Biochemist: The target is the 4Fe-4S-binding domain of the Fe-S cluster biogenesis protein NfuA from Sporomusaceae: MSENALEDKLKQVMDEKVRPLLAAHQGDIQVVDVKAGIVTVRLTGACATCPGSRSTVADIVETQIKEALPEIKKVVLVEQSVSSELIAEALRLLRHER

The starting binder is a 126-residue nanobody: DVQLVESGGGLVQAGGSLRVSCAASGRLFRFMNMGWFRQAPGKEREFVAAIASYRDITYYADSVKGRFTISRDSAKNTVYLQMNSLKPEDTAVYYCAANLGNIFSPLDDEGEYDYWGQGTQVTVSS

Predicted structure:
Amino acid sequence: MSENALEDKLKQVMDEKVRPLLAAHQGDIQVVDVKAGIVTVRLTGACATCPGSRSTVADIVETQIKEALPEIKKVVLVEQSVSSELIAEALRLLRHER
Amino acid sequence: DVQLVESGGGLVQAGGSLRVSCAASGRLFRFMNMGWFRQAPGKEREFVAAIASYRDITYYADSVKGRFTISRDSAKNTVYLQMNSLKPEDTAVYYCAANLGNIFSPLDDEGEYDYWGQGTQVTVSS
Repeated sequence: MSENALEDKLKQVMDEKVRPLLAAHQGDIQVVDVKAGIVTVRLTGACATCPGSRSTVADIVETQIKEALPEIKKVVLVEQSVSSELIAEALRLLRHER
Repeated sequence: DVQLVESGGGLVQAGGSLRVSCAASGRLFRFMNMGWFRQAPGKEREFVAAIASYRDITYYADSVKGRFTISRDSAKNTVYLQMNSLKPEDTAVYYCAANLGNIFSPLDDEGEYDYWGQGTQVTVSS
């Protein structure tokens, strides 16, 4: 699947499944990268403090994405308060492992 | 990282139409909120229209509602502003702007946008 086709399907999943689930708790999510089968996201709004643990939200988001897009290997959650420099370094490390 | 380049501005007579375009660089275009702002000489920059990443929902300033249409073509990484029934008061530099999409972002607030183009001049003669 081309990267454009993958990103189109990912946007559809985000709009139809992921964002409505988060919006029920006044939360939101940004897609900050899509590369090499890894989707990197940032939780925003009230979802930084959503009911349940951050790992529970990440598992739900990953489950929805992987069900629709078997090409996706992993969904990585970055913190809302983490600096752009630190996010870029973490992504470089994840990509190099692959 | 994201670069925005507007084009399609020009001189048009009142009552005419013009389409301006904004080409975006980058791989996350379909996940971005996109907006158009304009600034006439001696005035503050004002909101014109926006298209959200979430379901491509559109928003318009009251002064352009019914005359302007914002749209996006994600395959071409391009946002369009179709301007119909143009008036001399539409004369301005039109700026394209973007941020990563949140459902709850106030898209009429220029402070919410992280990336800006250099603008394209639209002049509507009477």

How does it sit?

Structural biologist: All structures and outcomes here are computed, not measured. Numbering runs sequentially along each chain, without an antibody scheme.

In CDR1, R27 and R30 form salt bridges with target acids, while F31 rests against target L10, K11 and V31. In CDR2, S53, Y54 and R55 meet the target's helical K11, D15 and R19. In CDR3, N102, I103 and F104 lie across target Q26, D28 and Q30.

Biochemist: Does the binder attach better after the swaps D56Q and N102S?

Structural biologist: No, it is predicted to attach far less well. Binder D56 only grazes target K11, and N102 leans on target Q30. With both replaced, no reliable pose emerges, and neither swap can be blamed alone.

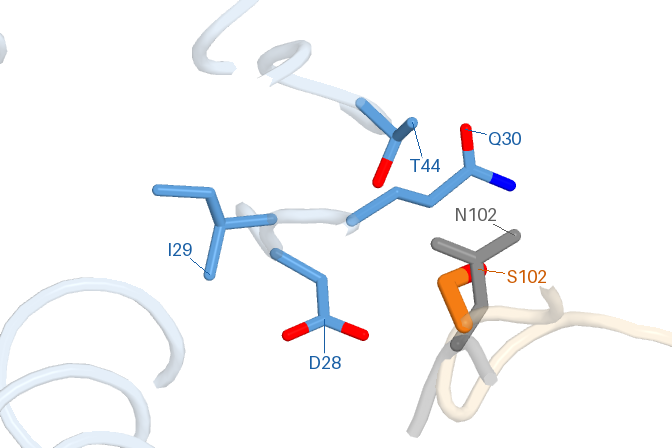
Binder swap N102S near target D28, I29, Q30 and T44, with the old side chain gray, the new orange and target residues blue. Only one of the repeated predictions is pictured each time, with dashes for its possible hydrogen bonds; the discussion ignores those that don't recur across predictions.

Biochemist: Do R30S, N102A and F104G raise binding?

Structural biologist: They don't; predicted binding is about flat, so the starting design stays. S30 gives up the salt bridges to target E7 and D8 but hydrogen-bonds to D8. A102 meets target T44, and G104 loses the ring's contacts. The pose shifts, adding backbone hydrogen bonds from binder L28 and L100 to target E7 and Q30, which may compensate.

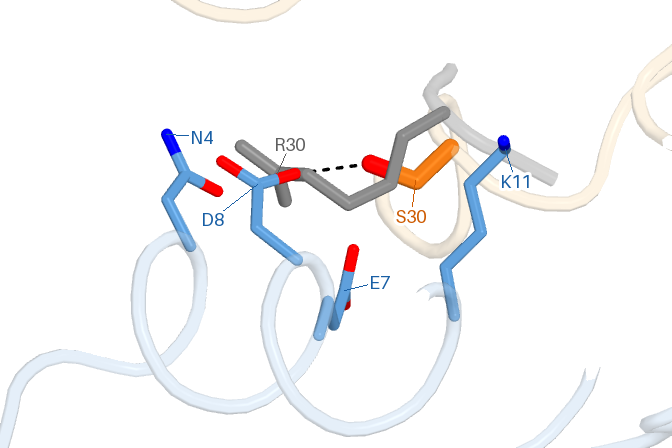
Binder swap R30S beside target N4, E7, D8 and K11.

Biochemist: How would binding shift with Y54F, N102D and I103L?

Structural biologist: It is predicted to strengthen, making this the best design so far. F54 and L103 keep their predecessors' contacts. D102 hydrogen-bonds to target T44, despite sitting near the like-charged target D28. The pose moves, bringing binder L100's backbone to target Q30 and F104 against target G45. The added contacts may explain the gain, but no single swap is isolated. All three carry forward.

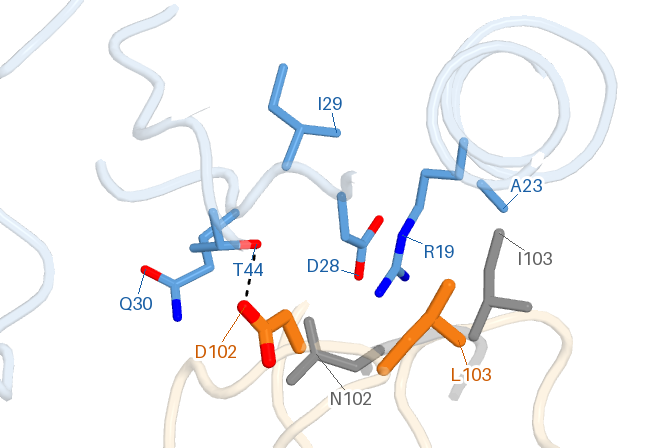
Binder swaps N102D and I103L among target R19, A23, D28, Q30 and T44.

Biochemist: Will the target be bound less tightly after F31N?

Structural biologist: Yes, far less tightly in the prediction, with no dependable pose. F31 nestles against target L10, V31 and K11. A small polar amide probably cannot replace a ring on that largely greasy surface.

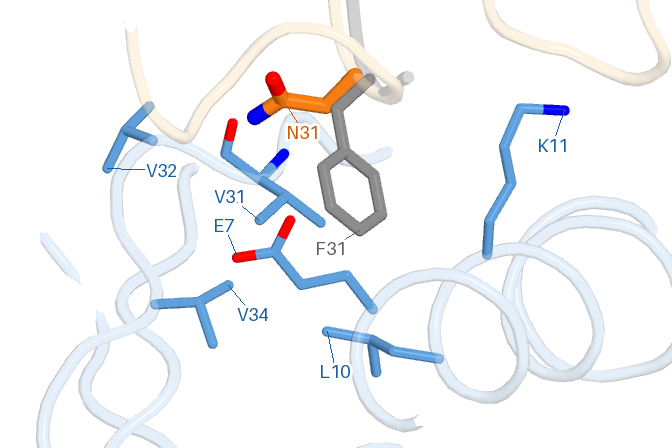
Binder swap F31N, laid onto the earlier pose, near target L10, K11 and V31.

Biochemist: Is the variant with F31Y, D102N and F104Q a downgrade?

Structural biologist: Yes, a predicted downgrade. Y31 keeps the ring's packing and adds a hydrogen bond to target E7. However, N102 loses target T44, and Q104 lets go of target Q26, G27, D28 and G45. The visible losses are in CDR3, though that doesn't clear the tyrosine.

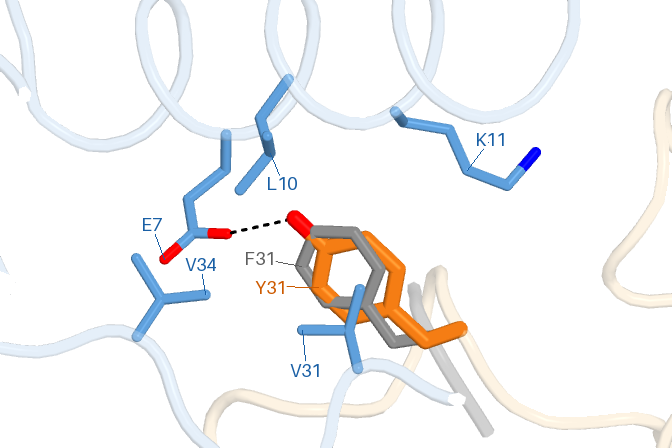
Binder swap F31Y beside target E7, L10, K11, V31 and V34.

Biochemist: Does the binder attach better with S53P and Y115E?

Structural biologist: No, it is expected to attach far less well, and it cannot be placed reliably. S53 hydrogen-bonds to target R19 and, through its backbone, to target K11. Proline has no hydroxyl and constrains the backbone, making it the likelier culprit, since binder Y115 has no lasting target contact.

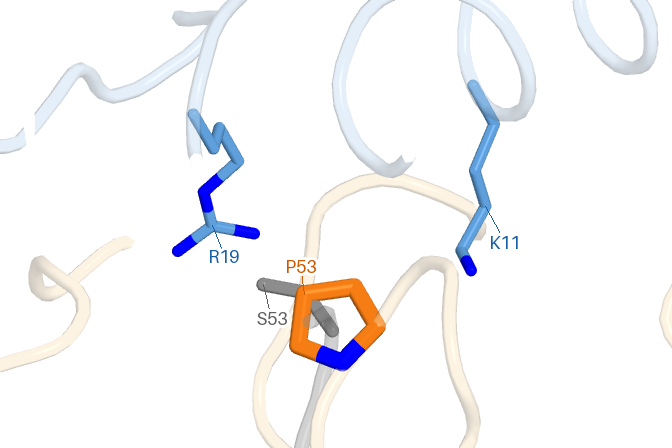
Binder swap S53P, laid onto the earlier pose, with target K11 and R19.

Biochemist: Say whether R30K with F54Q raises binding.

Structural biologist: It doesn't; it sharply lowers predicted binding, leaving no trustworthy pose. Lysine keeps the charge but lacks arginine's broad, forked head for pairing with target E7 and D8. Glutamine removes the ring lying against target D15 and R19. Either could matter.

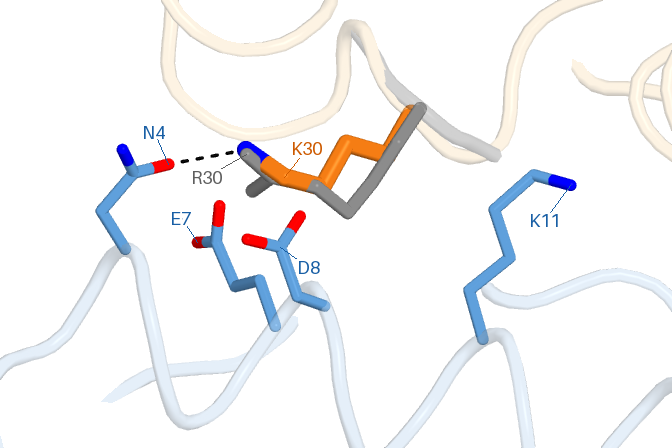
Binder swap R30K near target N4, E7, D8 and K11.

Biochemist: How would binding change if the binder took on D102G and F104Y?

Structural biologist: It would be expected to weaken. G102 loses the packing and hydrogen bond with target T44 and only brushes target R19 and D28. Y104 still covers target Q26, G27 and D28, but not G45. Position 102 gives up more, so it may bear more of the cost.

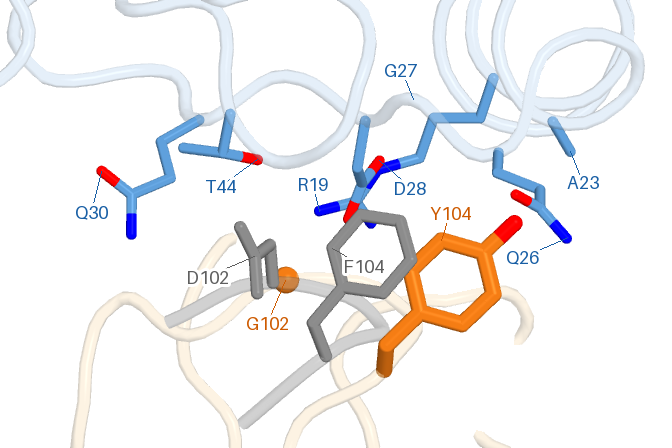
Binder swaps F104Y and D102G around target Q26, G27, D28 and T44.

Biochemist: Will the target be held less tightly after M32Y and S105R?

Structural biologist: No, more tightly by prediction, and both swaps join the best design so far. Neither position steadily touches the target, before or after. Elsewhere, binder R30 gains a hydrogen bond to target N4 and L100 settles against target Q30, while R27 loses target E7 and L28 loses target V32. The effect may be indirect; the contacts don't clearly explain it.

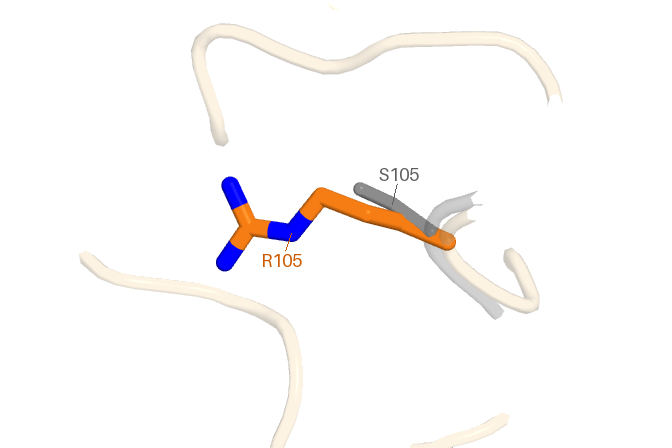
Binder swap S105R, with no target residue close enough to draw.

Biochemist: Should D102G alone count as a downgrade?

Structural biologist: Yes, the computed binding is weaker. Glycine again forfeits the hold on target D28 and T44, and binder F104 slips off target G45. This time the cost belongs to position 102, probably through lost packing or a floppier loop.

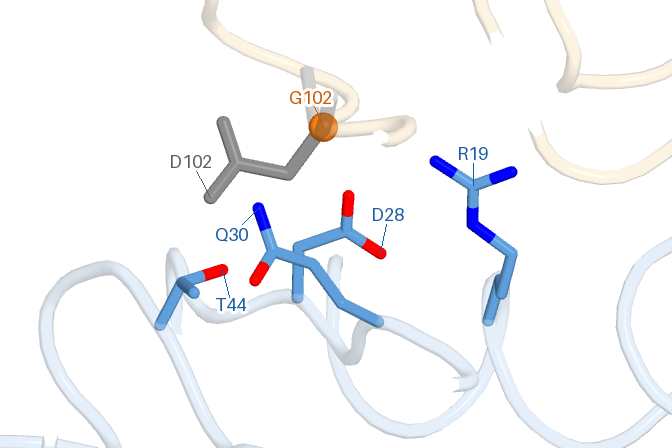
Binder swap D102G beside target R19, D28, Q30 and T44.

Biochemist: Does L103F make the binder attach better?

Structural biologist: No, it is predicted to attach about as before, so leucine stays. The ring reaches target R19 and A23, while the backbone hydrogen bond to target D28 persists. Isoleucine, leucine and phenylalanine all make that bond, which may matter more than side-chain size.

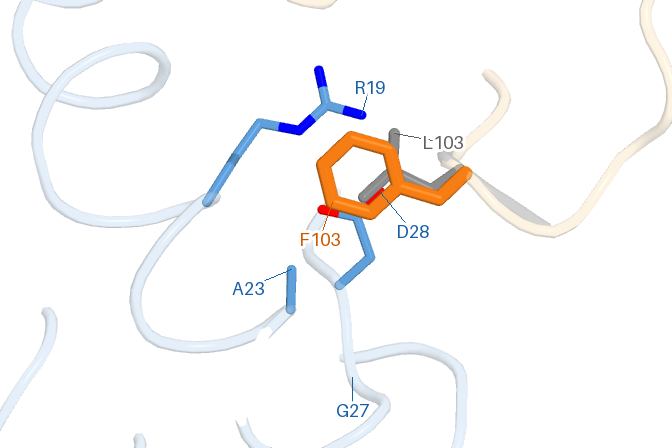
Binder swap L103F near target R19, A23, G27 and D28.

Biochemist: Do L28R, S53K and D102E raise binding?

Structural biologist: They don't; modelled binding falls steeply, with no credible pose. L28 lies against target D33 and V34, S53 bonds to target K11 and R19, and D102 sits by target D28. Lysine beside two positive residues could be repelled, but all three replacements are longer and could crowd the interface.

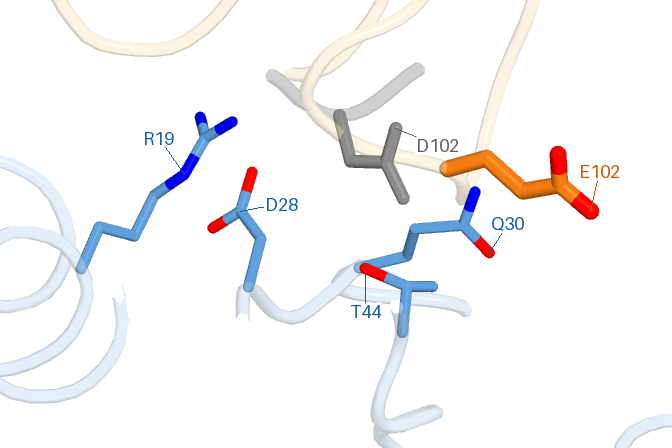
Binder swap D102E, laid onto the earlier pose, near target R19, D28, Q30 and T44.

Biochemist: Which way would binding move with F54M and F104L?

Structural biologist: It is predicted to weaken greatly. M54 keeps target D15 and R19 but misses P20. L104 touches target D28 and T44, leaving Q26, G27 and G45. A new backbone hydrogen bond from binder G101 to target R19 doesn't rescue it. Both replacements are hydrophobic, so shape seems important at one position at least.

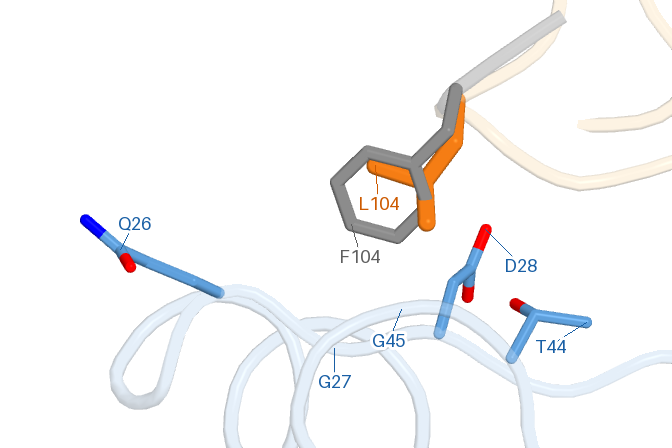
Binder swap F104L among target Q26, G27, D28, T44 and G45.

Biochemist: Will Y113W loosen the hold on the target?

Structural biologist: No, the predicted hold tightens, and this becomes the best design so far. Neither ring makes steady target contact. Binder D102 trades its hydrogen bond to target T44 for contact with target Q30. Tryptophan might reshape or brace CDR3, but the contacts alone don't account for the gain.

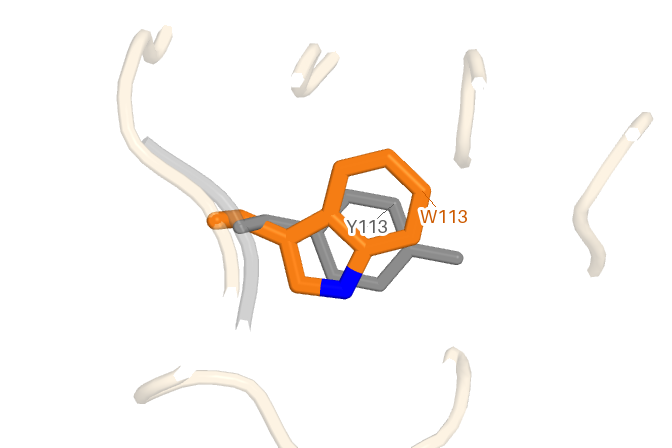
Binder swap Y113W, with no target residue within drawing range.

Biochemist: Is the F54V and L100S variant a step down?

Structural biologist: Yes, a large predicted step down. V54 retains only target R19, losing D15 and P20. S100 loses the backbone hydrogen bond to target Q30 and the packing against target V32. Binder S53 also drops its bond to target R19. Both new side chains may be too small to fill their places.

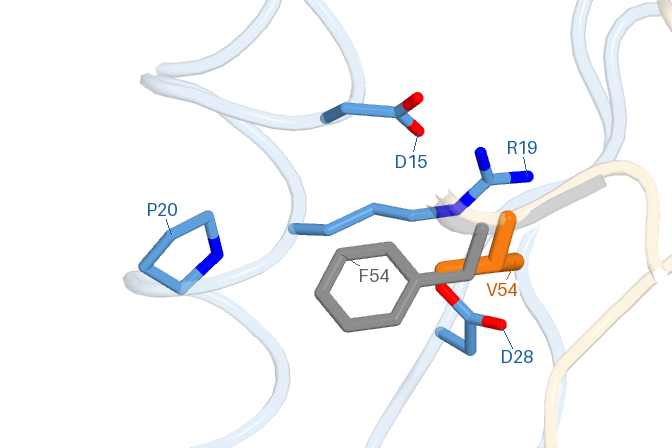
Binder swap F54V beside target D15, R19, P20 and D28.

Biochemist: Is attachment better after R30G, D56N and L100P?

Structural biologist: No, modelled attachment is poorer. G30 loses the salt bridges to target E7 and D8, and N56 loses the one D56 now makes to target K11. P100, lacking a backbone NH, no longer bonds to target Q30. Binder D102 loses its packing too. New contacts from binder L28 and G101 apparently fall short of compensating.

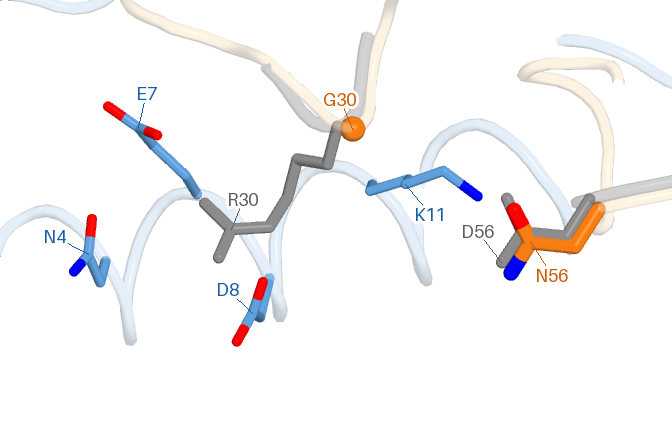
Binder swaps R30G and D56N near target N4, E7, D8 and K11.

Biochemist: Say whether R55F with G101L raises binding.

Structural biologist: It doesn't; predicted binding drops heavily, and the pose is unresolved. R55 hydrogen-bonds to target D15 through both backbone and side chain, and phenylalanine cannot supply the latter. Binder G101 skims target R19, I29 and Q30, where leucine may not fit. The two effects can't be separated.

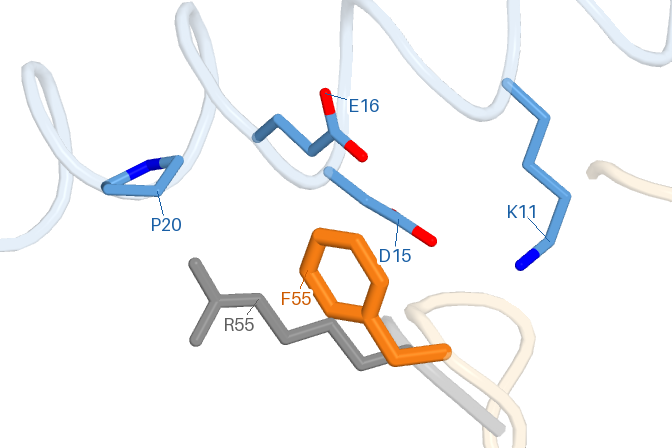
Binder swap R55F, laid onto the earlier pose, near target K11, D15, E16 and P20.

Biochemist: How would binding shift with F104G alone?

Structural biologist: It is predicted to barely shift, and phenylalanine stays. Glycine abandons target Q26, G27, D28, T44 and G45, while binder D102 switches its hydrogen bond from target Q30 to T44. The ring thus looks dispensable despite its broad footprint. That casts suspicion on F54M in the earlier pair, although F104L could carry its own penalty.

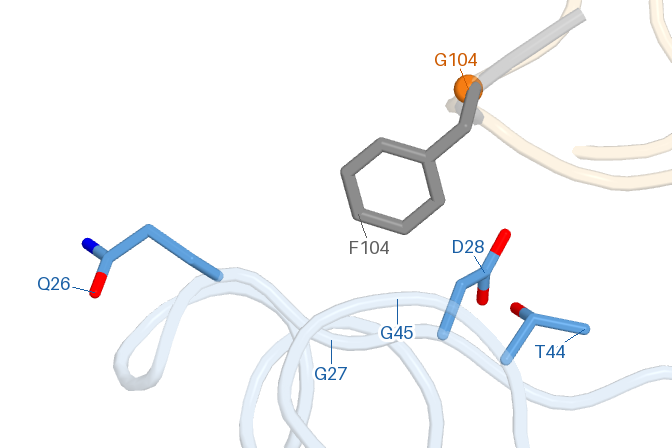
Binder swap F104G beside target Q26, G27, D28, T44 and G45.

Biochemist: Will the target be bound less tightly after R30Y?

Structural biologist: Yes, far less tightly by prediction, with no convincing pose. R30 hydrogen-bonds to target N4 and pairs with target E7 and D8. Tyrosine removes that charge, but so do serine and glycine, whose variants fare less badly. The rigid ring is probably a poor fit as well.

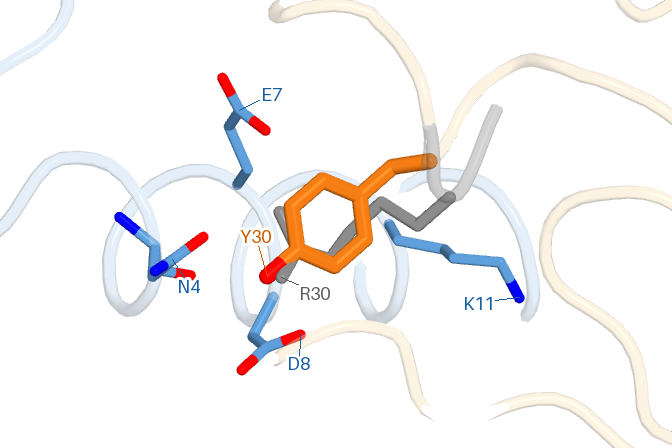
Binder swap R30Y, laid onto the earlier pose, near target N4, E7, D8 and K11.

Biochemist: Which design is best overall?

Structural biologist: The one carrying M32Y, Y54F, N102D, I103L, S105R and Y113W. It is predicted to bind far better than the start, with a confidently modelled interface: DVQLVESGGGLVQAGGSLRVSCAASGRLFRFYNMGWFRQAPGKEREFVAAIASFRDITYYADSVKGRFTISRDSAKNTVYLQMNSLKPEDTAVYYCAANLGDLFRPLDDEGEWDYWGQGTQVTVSS

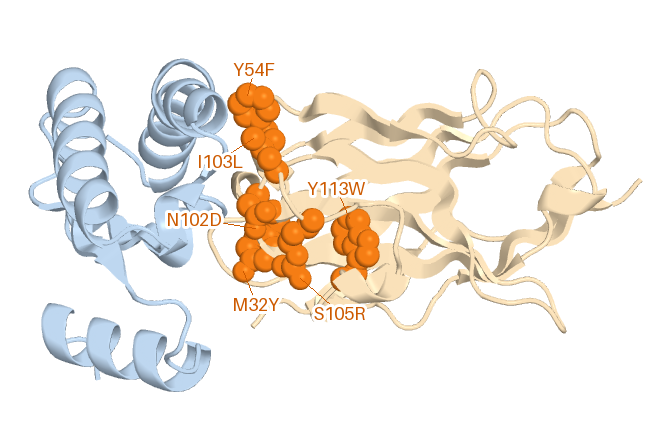
The final complex, with the target pale blue, the binder pale orange and side chains differing from the start as orange spheres.

Biochemist: So what does this target want from a binder?

Structural biologist: The clearest predictions, from single swaps, favor a hydrophobic ring at binder 31 against target L10, K11 and V31, arginine at binder 30 facing target E7 and D8, and aspartate over glycine at binder 102, packed against target D28 and T44.

Less certainly, combined swaps favor small, polar S53, aromatic F54, hydrogen-bonding R55 and acidic D56 in the binder, facing target K11, D15, R19 and P20. They also favor keeping binder L100 and tiny G101, with the backbones of L100 and L103 bonded to the target strand at Q30 and D28. Binder Y32 with R105, and W113, are favored without steady target contact.

The predictions argue against asparagine at binder 31, tyrosine at 30 and glycine at 102 and, more tentatively, against proline or lysine at 53 and losing the ring at 54. Extra contact is not automatically useful: adding a ring at binder 103 or removing the side chain at 104 leaves predicted binding about the same.